Biochemist: The target is the molybdopterin synthase sulfur carrier subunit from Eubacteriales: MSGGGCMVTVKIFGVARLRAGTGTFRCDENEVKNIDGLLNRIPNTTRKEAKDLVVLVNGNPAGRHRSLKDGDEVALLAPAGGG

The starting antibody Fv, numbered sequentially along each chain, is: VH: QVQLVQSGAEVKKPGSSVKVSCKASGGSIKEFGISWVRQAPGQGLEWMGWIILIIDKTNYAQKFQGRVIITADESSNTAYMELNSLKSEDTAVYYCAKRDLLVNVYSDDSYGSYFDIWGQGTMVTVSS VL: DIVLTQTPLSLPVSLGDQASISCRSSQSVDEDDDDISLHWYLQKPGQSPKLLIYKISNRDSGVPDRFSGSGSGTDFTLKISRVEAEDLGVYFCSQVSDNGQYTFGAGTKLELK

Folding the sequences together gives this model.
């Protein structure tokens, strides 16, 4: 129903959200194949900073090789102690 | 080491509600997910739902959608499960169980969807 | 939802026997996935369930090496090479779907003959 192609919604929490300057963004599946690729697309976030994030896909823990599909919801969290 | 301690046994009438607590110690409830699983007498395990407090997200088993509410309170380090419109079939032991959240995506440490620490269980009896 | 079918539901044994418990999933588990979601729990009499084997074949800390898990696709097996008294109880397999929905098998009760 959305504008064609595969879309992955990314929500960013904690200090990572403040750093990124946004709490959410979207990625096209054609641009991003897996979590490793997604980490390169986070606004205002260096690769080093992105590598420290915890990733959940649809509430499930996910590693860098997890493939992404249309409708996936990705949560990015700063590691423990982010409060 | 994380421990989960649940509230005491309850006896309820049909049509009422119950709210079971699950207090964590040895770790912050914000750093892991909490699931609720029940077991009717002589029966197997039935997953009810989970909460991940840090992202303010819940997920409920389809069977319980609309009847169960799972919440958590960071200041008391406690998760709660409330089950409404109780029926005799809801008589069961209710467990909370935790799931670790991963530190980062490049860790080779085990991560996953398994429950590594369980509470002691709370017996809820629904009888007329 | 995923359906997990365990067989047998009751497994009478003598101490020292080899035991084998099957879990069949209605949906395939991708072995190449970073989050392999097929796990085993043991509930000893009067106790809460405890994690036994995670991600098909990995023993949790403190689990003796007489326990082994294996399988692929839709068919998974838990084996006990020599049953001891402390192994008695109910064994459950579990799986989670991509949407975060958990399912347990009905359980296999390992009990003395």
């Amino acid at each position: 129903m959305s504008g064609g192609g595969c879309m992955v919604t990314v929500k960013i929490f904690g200090v990572a959200r403040l750093r990124a300057g946004t709490g959410t963004f979207r990625c096209d599946e054609n641009e991003v194949k897996n979590i490793d690729g997604l980490l390169n697309r986070i606004p205002n976030t260096t690769r080093k900073e992105a590598k420290d994030l915890v990733v959940l896909v649809n509430g499930n823990p996910a590693g860098r090789h997890r493939s992404l599909k249309d409708g996936d919801e990705v949560a990015l969290l700063a590691p423990a102690g982010g409060g | 080491q994380v421990q989960l301690v649940q509230s005491g046994a309850e006896v309820k009438k049909p049509g009422s509600s119950v709210k079971v607590s699950c207090k964590a110690s040895g770790g912050s409830i914000k750093e892991f997910g909490i699931s609720w699983v029940r077991q009717a007498p002589g029966q197997g395990l039935e997953w009810m739902g989970w909460i991940i407090l840090i992202i303010d997200k819940t997920n409920y088993a389809q069977k319980f959608q609309g009847r169960v509410i799972i919440t958590a309170d960071e200041s008391s380090n406690t998760a709660y499960m409330e089950l409404n419109s109780l029926k005799s079939e809801d008589t069961a032991v209710y467990y909370c169980a935790k799931r670790d959240l991963l530190v980062n995506v490049y860790s080779d440490d085990s991560y996953g969807s398994y429950f590594d620490i369980w509470g002691q269980g709370t017996m809820v009896t629904v009888s007329s | 939802d995923i359906v997990l079918t365990q067989t047998p539901l009751s497994l009478p044994v003598s101490l020292g026997d080899q035991a084998s418990i099957s879990c069949r999933s209605s949906q395939s588990v991708d072995e190449d996935d970073d989050d392999i979601s097929l796990h085993w729990y043991l509930q000893k009499p009067g106790q809460s369930p405890k994690l036994l084997i995670y991600k098909i074949s990995n023993r949790d800390s403190g689990v003796p090496d007489r326990f082994s898990g294996s399988g692929s696709g839709t068919d998974f097996t838990l084996k006990i090479s020599r049953v001891e008294a402390e192994d008695l109880g109910v064994y459950f397999c579990s799986q989670v779907s991509d949407n975060g929905q958990y399912t347990f098998g009905a359980g296999t009760k390992l009990e003395l003959k």

Structural biologist: All structures and outcomes here come from computational predictions of the interface, not from measurements.

Biochemist: The first trial is heavy-chain R99A in CDR-H3, where the arginine hydrogen-bonds to the backbone of target Gly59. Is the predicted binding worse?

Structural biologist: Yes, it is worse, and the complex cannot be modelled confidently. Alanine's side chain cannot donate that bond, which probably anchors the target loop.

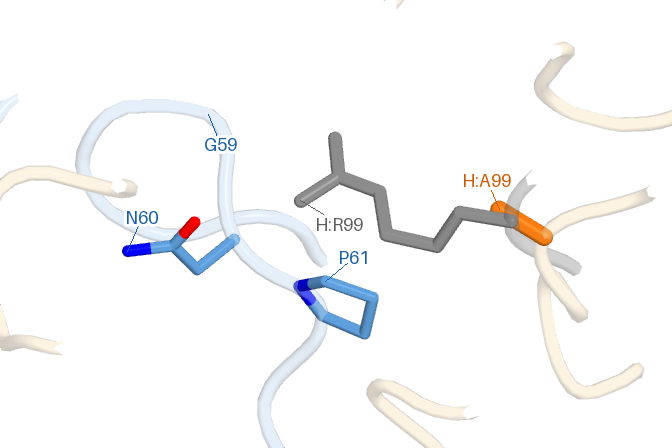
Heavy-chain R99A beside target Gly59, Asn60 and Pro61, with the old side chain gray, the new one orange and the target's residues blue. Only one of the repeated predictions is pictured each time, with dashes for its possible hydrogen bonds; some don't hold up in repeat predictions, and the text doesn't count them.

Biochemist: Light-chain D35H/G100K changes CDR-L1 and CDR-L3. Asp35 grazes target Asn60 and Pro61, while Gly100 grazes target Asn58 and Asn60. What is the predicted consequence?

Structural biologist: Decline. No reliable pose emerges. Added bulk or positive charge may suit this loop poorly, but I cannot separate the changes.

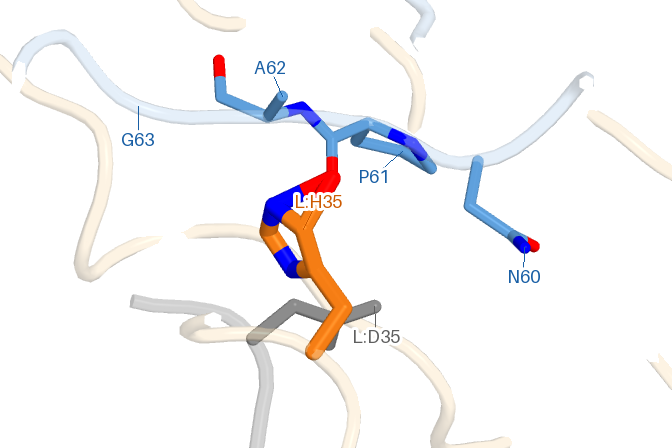
Light-chain D35H near target Asn60, Pro61, Ala62 and Gly63.

Biochemist: The backbone of light-chain Ser97 hydrogen-bonds to target Asn60. Is S97P bad news for predicted binding?

Structural biologist: Yes, it's bad news, and the pose is uncertain. Proline lacks an amide hydrogen and restricts the backbone, either of which could disturb that bond.

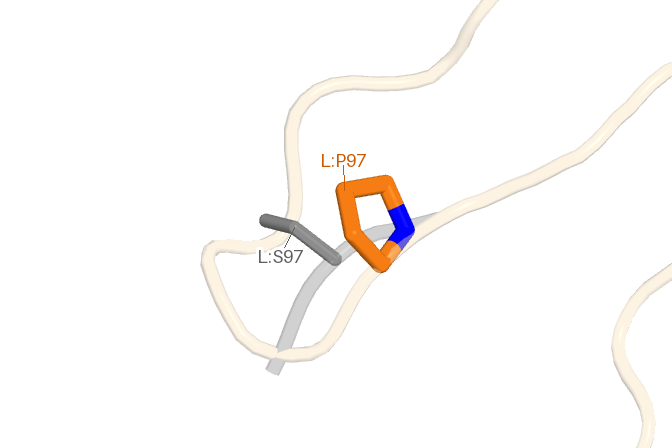
Light-chain S97P, with no target residue near enough to draw.

Biochemist: Light-chain Asp98 forms a salt bridge with target Lys69 and a backbone hydrogen bond to target Asn58. Does D98N do anything to predicted binding?

Structural biologist: Not really, so the baseline stays. Asparagine keeps the shape without the charge, which may suffice, though the pose is too doubtful to tell.

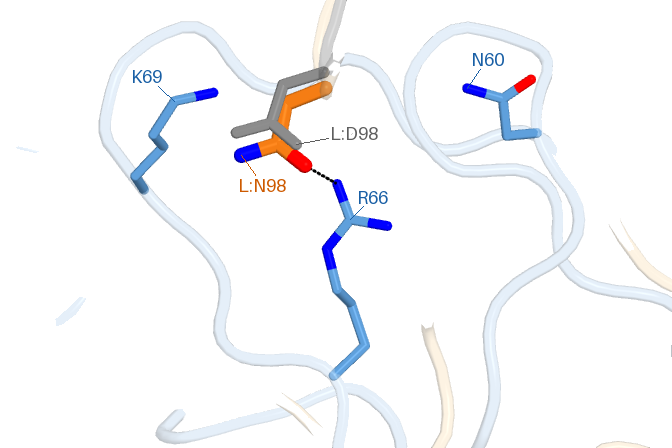
Light-chain D98N near target Asn60, Arg66 and Lys69.

Biochemist: Heavy-chain Leu102 in CDR-H3 only brushes target Val54. Is L102P predicted to bind worse than the baseline?

Structural biologist: No, about the same, and it is not kept. Proline rests against target Val54, Leu56 and Pro61, and heavy-chain Val105 reaches target Lys51, with no evident net benefit.

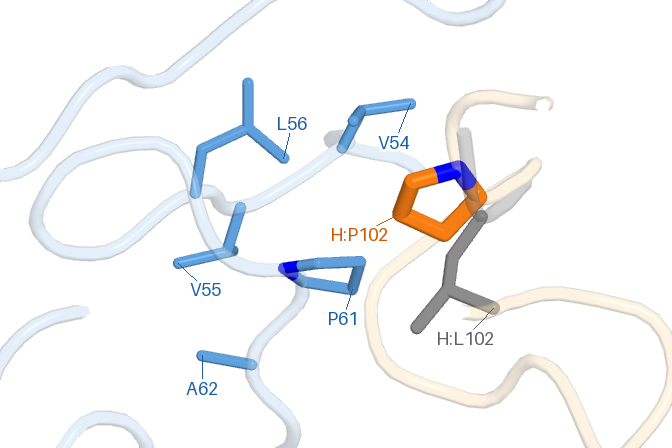
Heavy-chain L102P beside target Val54, Leu56 and Pro61.

Biochemist: Next is heavy-chain I54Q/Y106Q. Ile54 in CDR-H2 lies against target Leu77. Tyr106 hydrogen-bonds to target Asp36 and Arg47 and packs against Leu39, Lys51 and Arg64. Your prediction?

Structural biologist: Decline, with no trustworthy pose. Glutamine plausibly replaces neither the greasy contact nor the broad aromatic ring, though either loss could dominate.

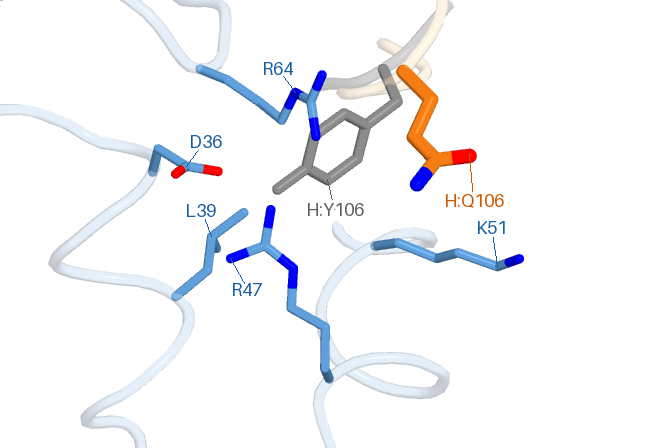
Heavy-chain Y106Q among target Asp36, Leu39, Arg47, Lys51 and Arg64.

Biochemist: Heavy-chain R99G returns to the arginine bonded to target Gly59. Is that bad news in the model?

Structural biologist: Yes, predicted binding weakens and the placement is unclear. Like alanine, glycine removes the long hydrogen-bond donor, suggesting that this side chain matters.

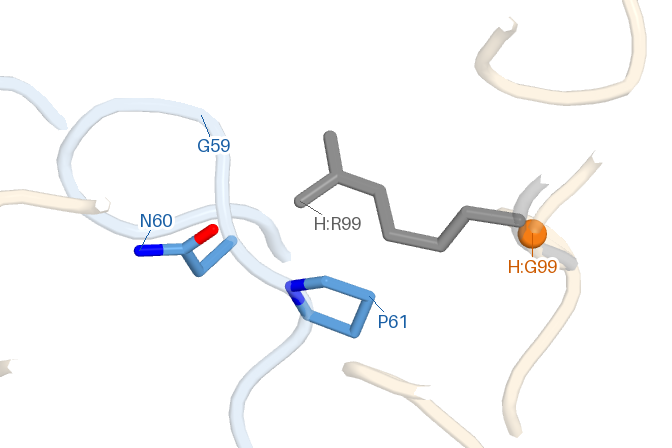
Heavy-chain R99G near target Gly59, Asn60 and Pro61.

Biochemist: Heavy-chain Val105 packs against target Leu39, Val55 and Gly63, and shares a backbone hydrogen bond with target Leu53. Does V105P affect predicted binding at all?

Structural biologist: Yes, it strengthens it, and this becomes the baseline. The proline holds no consistent target contact here, while light-chain Asp98 gains a salt bridge to target Arg66. Proline may stiffen CDR-H3 favorably, but its own contacts don't explain the gain.

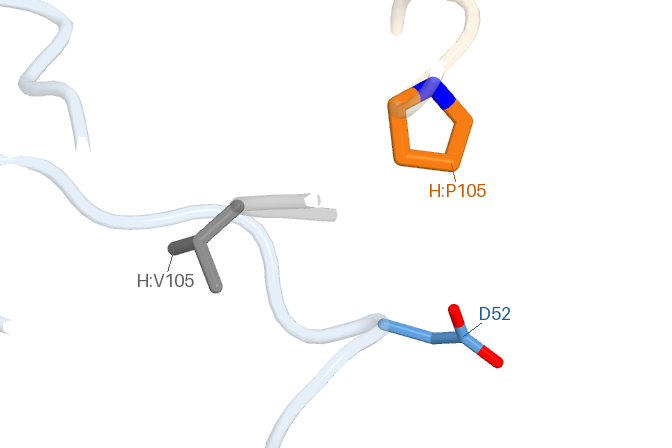
Heavy-chain V105P near target Asp52, with the old binder overlaid on the new pose.

Biochemist: Now heavy-chain I55T with light-chain D98Y. Ile55 covers target Phe13 and Ala75. Asp98 bonds through its backbone to target Asn58 and pairs with target Arg66 and Lys69. Is predicted binding worse?

Structural biologist: Yes, far worse, without a dependable pose. Threonine is less hydrophobic, and tyrosine is bulky and uncharged. Since asparagine was tolerated earlier, lost charge may not be the whole explanation.

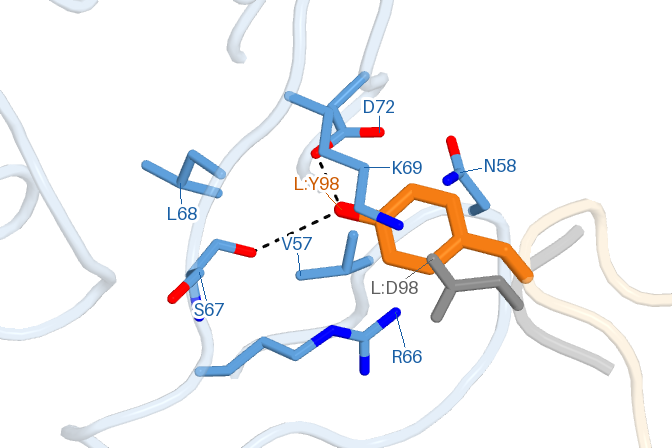
Light-chain D98Y near target Asn58, Arg66 and Lys69.

Biochemist: In this baseline, heavy-chain Leu102 sits against target Val54 and Leu77. A verdict on the predicted effect of L102F?

Structural biologist: Improvement, and it is carried forward. Phenylalanine keeps both contacts and adds target Pro79 and Ala80, probably covering more of this nonpolar patch than leucine or proline can. Heavy-chain Asn104 and Pro105 also gain hydrogen bonds to the backbones of target Lys51 and Arg64, respectively, and heavy-chain Tyr106 packs against target Asp36.

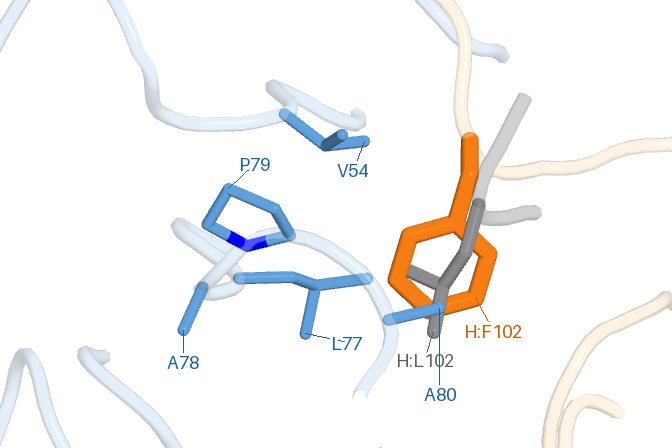
Heavy-chain L102F beside target Val54, Leu77, Pro79 and Ala80.

Biochemist: Heavy-chain Glu31 in CDR-H1 skims target Gly81, and light-chain Val96 skims target Asn60. Is heavy-chain E31D with light-chain V96K bad news for predicted binding?

Structural biologist: Yes, very bad, and no convincing pose forms. Such faint contacts hardly explain it. A long, charged lysine may fit poorly beside target Asn60, but neither change is tested alone.

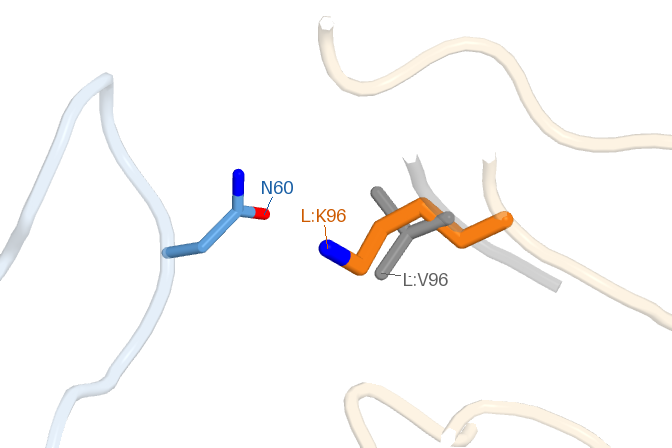
Light-chain V96K next to target Asn60.

Biochemist: Heavy-chain Ile54 leans on target Leu77, and heavy-chain Asp100 just reaches target Pro61. Does I54V/D100Y do anything to predicted binding?

Structural biologist: Yes, it weakens it greatly. Valine only grazes target Phe13 and Leu77, and tyrosine still barely meets target Pro61. Heavy-chain Phe102 loses target Pro79, and heavy-chain Tyr111 loses target Pro61. The shorter side chain, a disturbed CDR-H3, or both may be responsible.

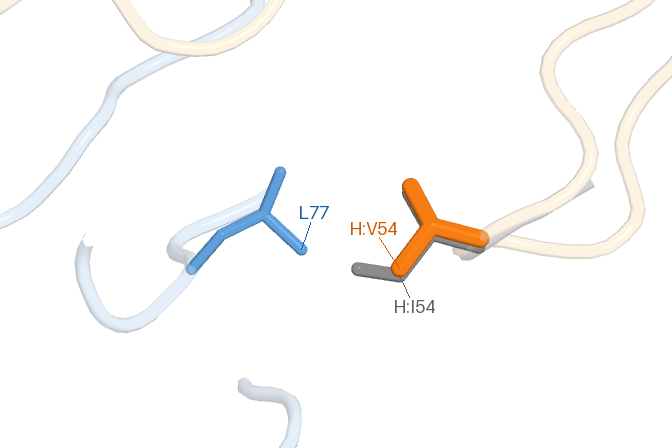
Heavy-chain I54V beside target Leu77.

Biochemist: Heavy-chain Tyr111 packs against target Pro61, while light-chain Asp34 now only brushes target Gly63. Is heavy-chain Y111K with light-chain D34H predicted to bind worse?

Structural biologist: No, better, and both join the baseline. Lysine scarcely reaches target Pro61 and histidine makes no lasting contact, so the contacts neither explain the gain nor show which change supplies it.

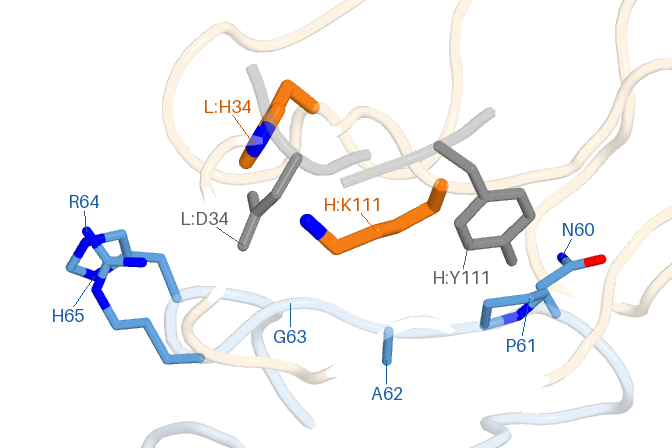
Heavy-chain Y111K and light-chain D34H near the target loop from Asn60 to His65.

Biochemist: Heavy-chain Leu101 rests on target Leu56. What is the predicted consequence of L101G?

Structural biologist: Decline. Glycine only skims target Leu56 and Pro61. Heavy-chain Phe102 picks up target Leu56 but loses Pro79 and Ala80, and heavy-chain Asn104 loses its bond to target Lys51. Despite new contacts nearby, leucine seems needed both to pack and to position the loop.

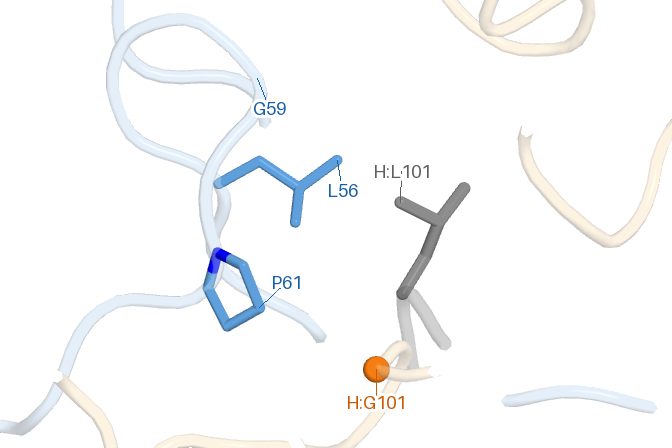
Heavy-chain L101G near target Leu56, Gly59 and Pro61.

Biochemist: Heavy-chain Ser113 in CDR-H3 lightly touches target Asn60. Is S113N bad news for predicted binding?

Structural biologist: No, neither good nor bad, so the baseline stands. Asparagine packs against target Pro61, and heavy-chain Pro105 and light-chain His34 gain contacts. However, heavy-chain Leu101 loses target Leu56, and light-chain Asp35 loses target Ala62 and Gly63. These shifts appear to cancel.

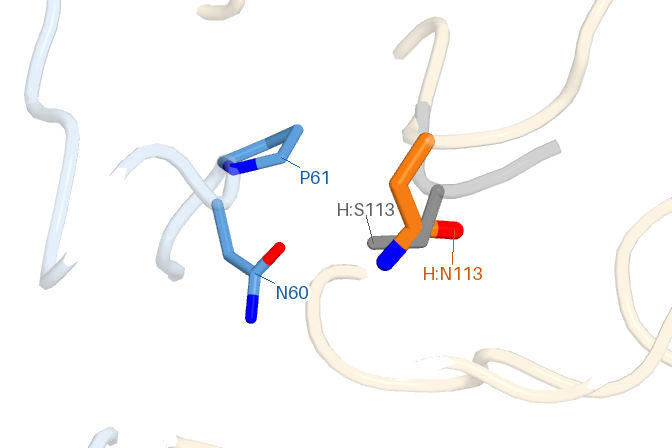
Heavy-chain S113N near target Asn60 and Pro61.

Biochemist: Which design is best overall?

Structural biologist: The one with heavy-chain L102F/V105P/Y111K and light-chain D34H. It has a confidently modelled interface and is predicted to bind far better than the start: VH: QVQLVQSGAEVKKPGSSVKVSCKASGGSIKEFGISWVRQAPGQGLEWMGWIILIIDKTNYAQKFQGRVIITADESSNTAYMELNSLKSEDTAVYYCAKRDLFVNPYSDDSKGSYFDIWGQGTMVTVSS VL: DIVLTQTPLSLPVSLGDQASISCRSSQSVDEDDHDISLHWYLQKPGQSPKLLIYKISNRDSGVPDRFSGSGSGTDFTLKISRVEAEDLGVYFCSQVSDNGQYTFGAGTKLELK

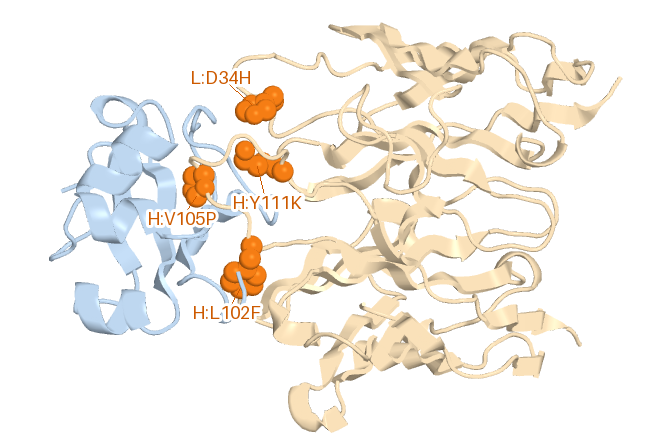
The whole final complex, target pale blue and binder pale orange, with side chains that differ from the start as orange spheres.

Biochemist: What does this target want from a binder?

Structural biologist: The predictions favor hydrophobic cover for its strands: heavy-chain Ile54 on target Leu77, Ile55 on Phe13 and Ala75, Leu101 on Leu56, and an aromatic Phe102 reaching from Val54 to Ala80. In CDR-H3 they also favor Pro105, which finally settles against target Leu53, Val55 and Gly63, and retain Tyr106 between target Asp36, Leu39, Lys51 and Arg64.

The target's loop from Asn58 to Ser67 takes hydrogen bonds from heavy-chain Arg99 and light-chain Asp33, Asp35, Ser97 and Asp98. Charges pair up too: light-chain Asp35 and Asp98 with target Arg66, and heavy-chain Lys57 with target Glu73. Heavy-chain Lys111 and light-chain His34 are favored together, for unclear reasons.

The predictions argue against stripping the side chains from heavy-chain Arg99 or Leu101, or putting proline at light-chain position 97. More tentatively, since these changes come in pairs, they disfavor smaller or more polar residues at heavy-chain positions 54, 55 and 106, and bulky or positive ones at light-chain positions 35, 96, 98 and 100.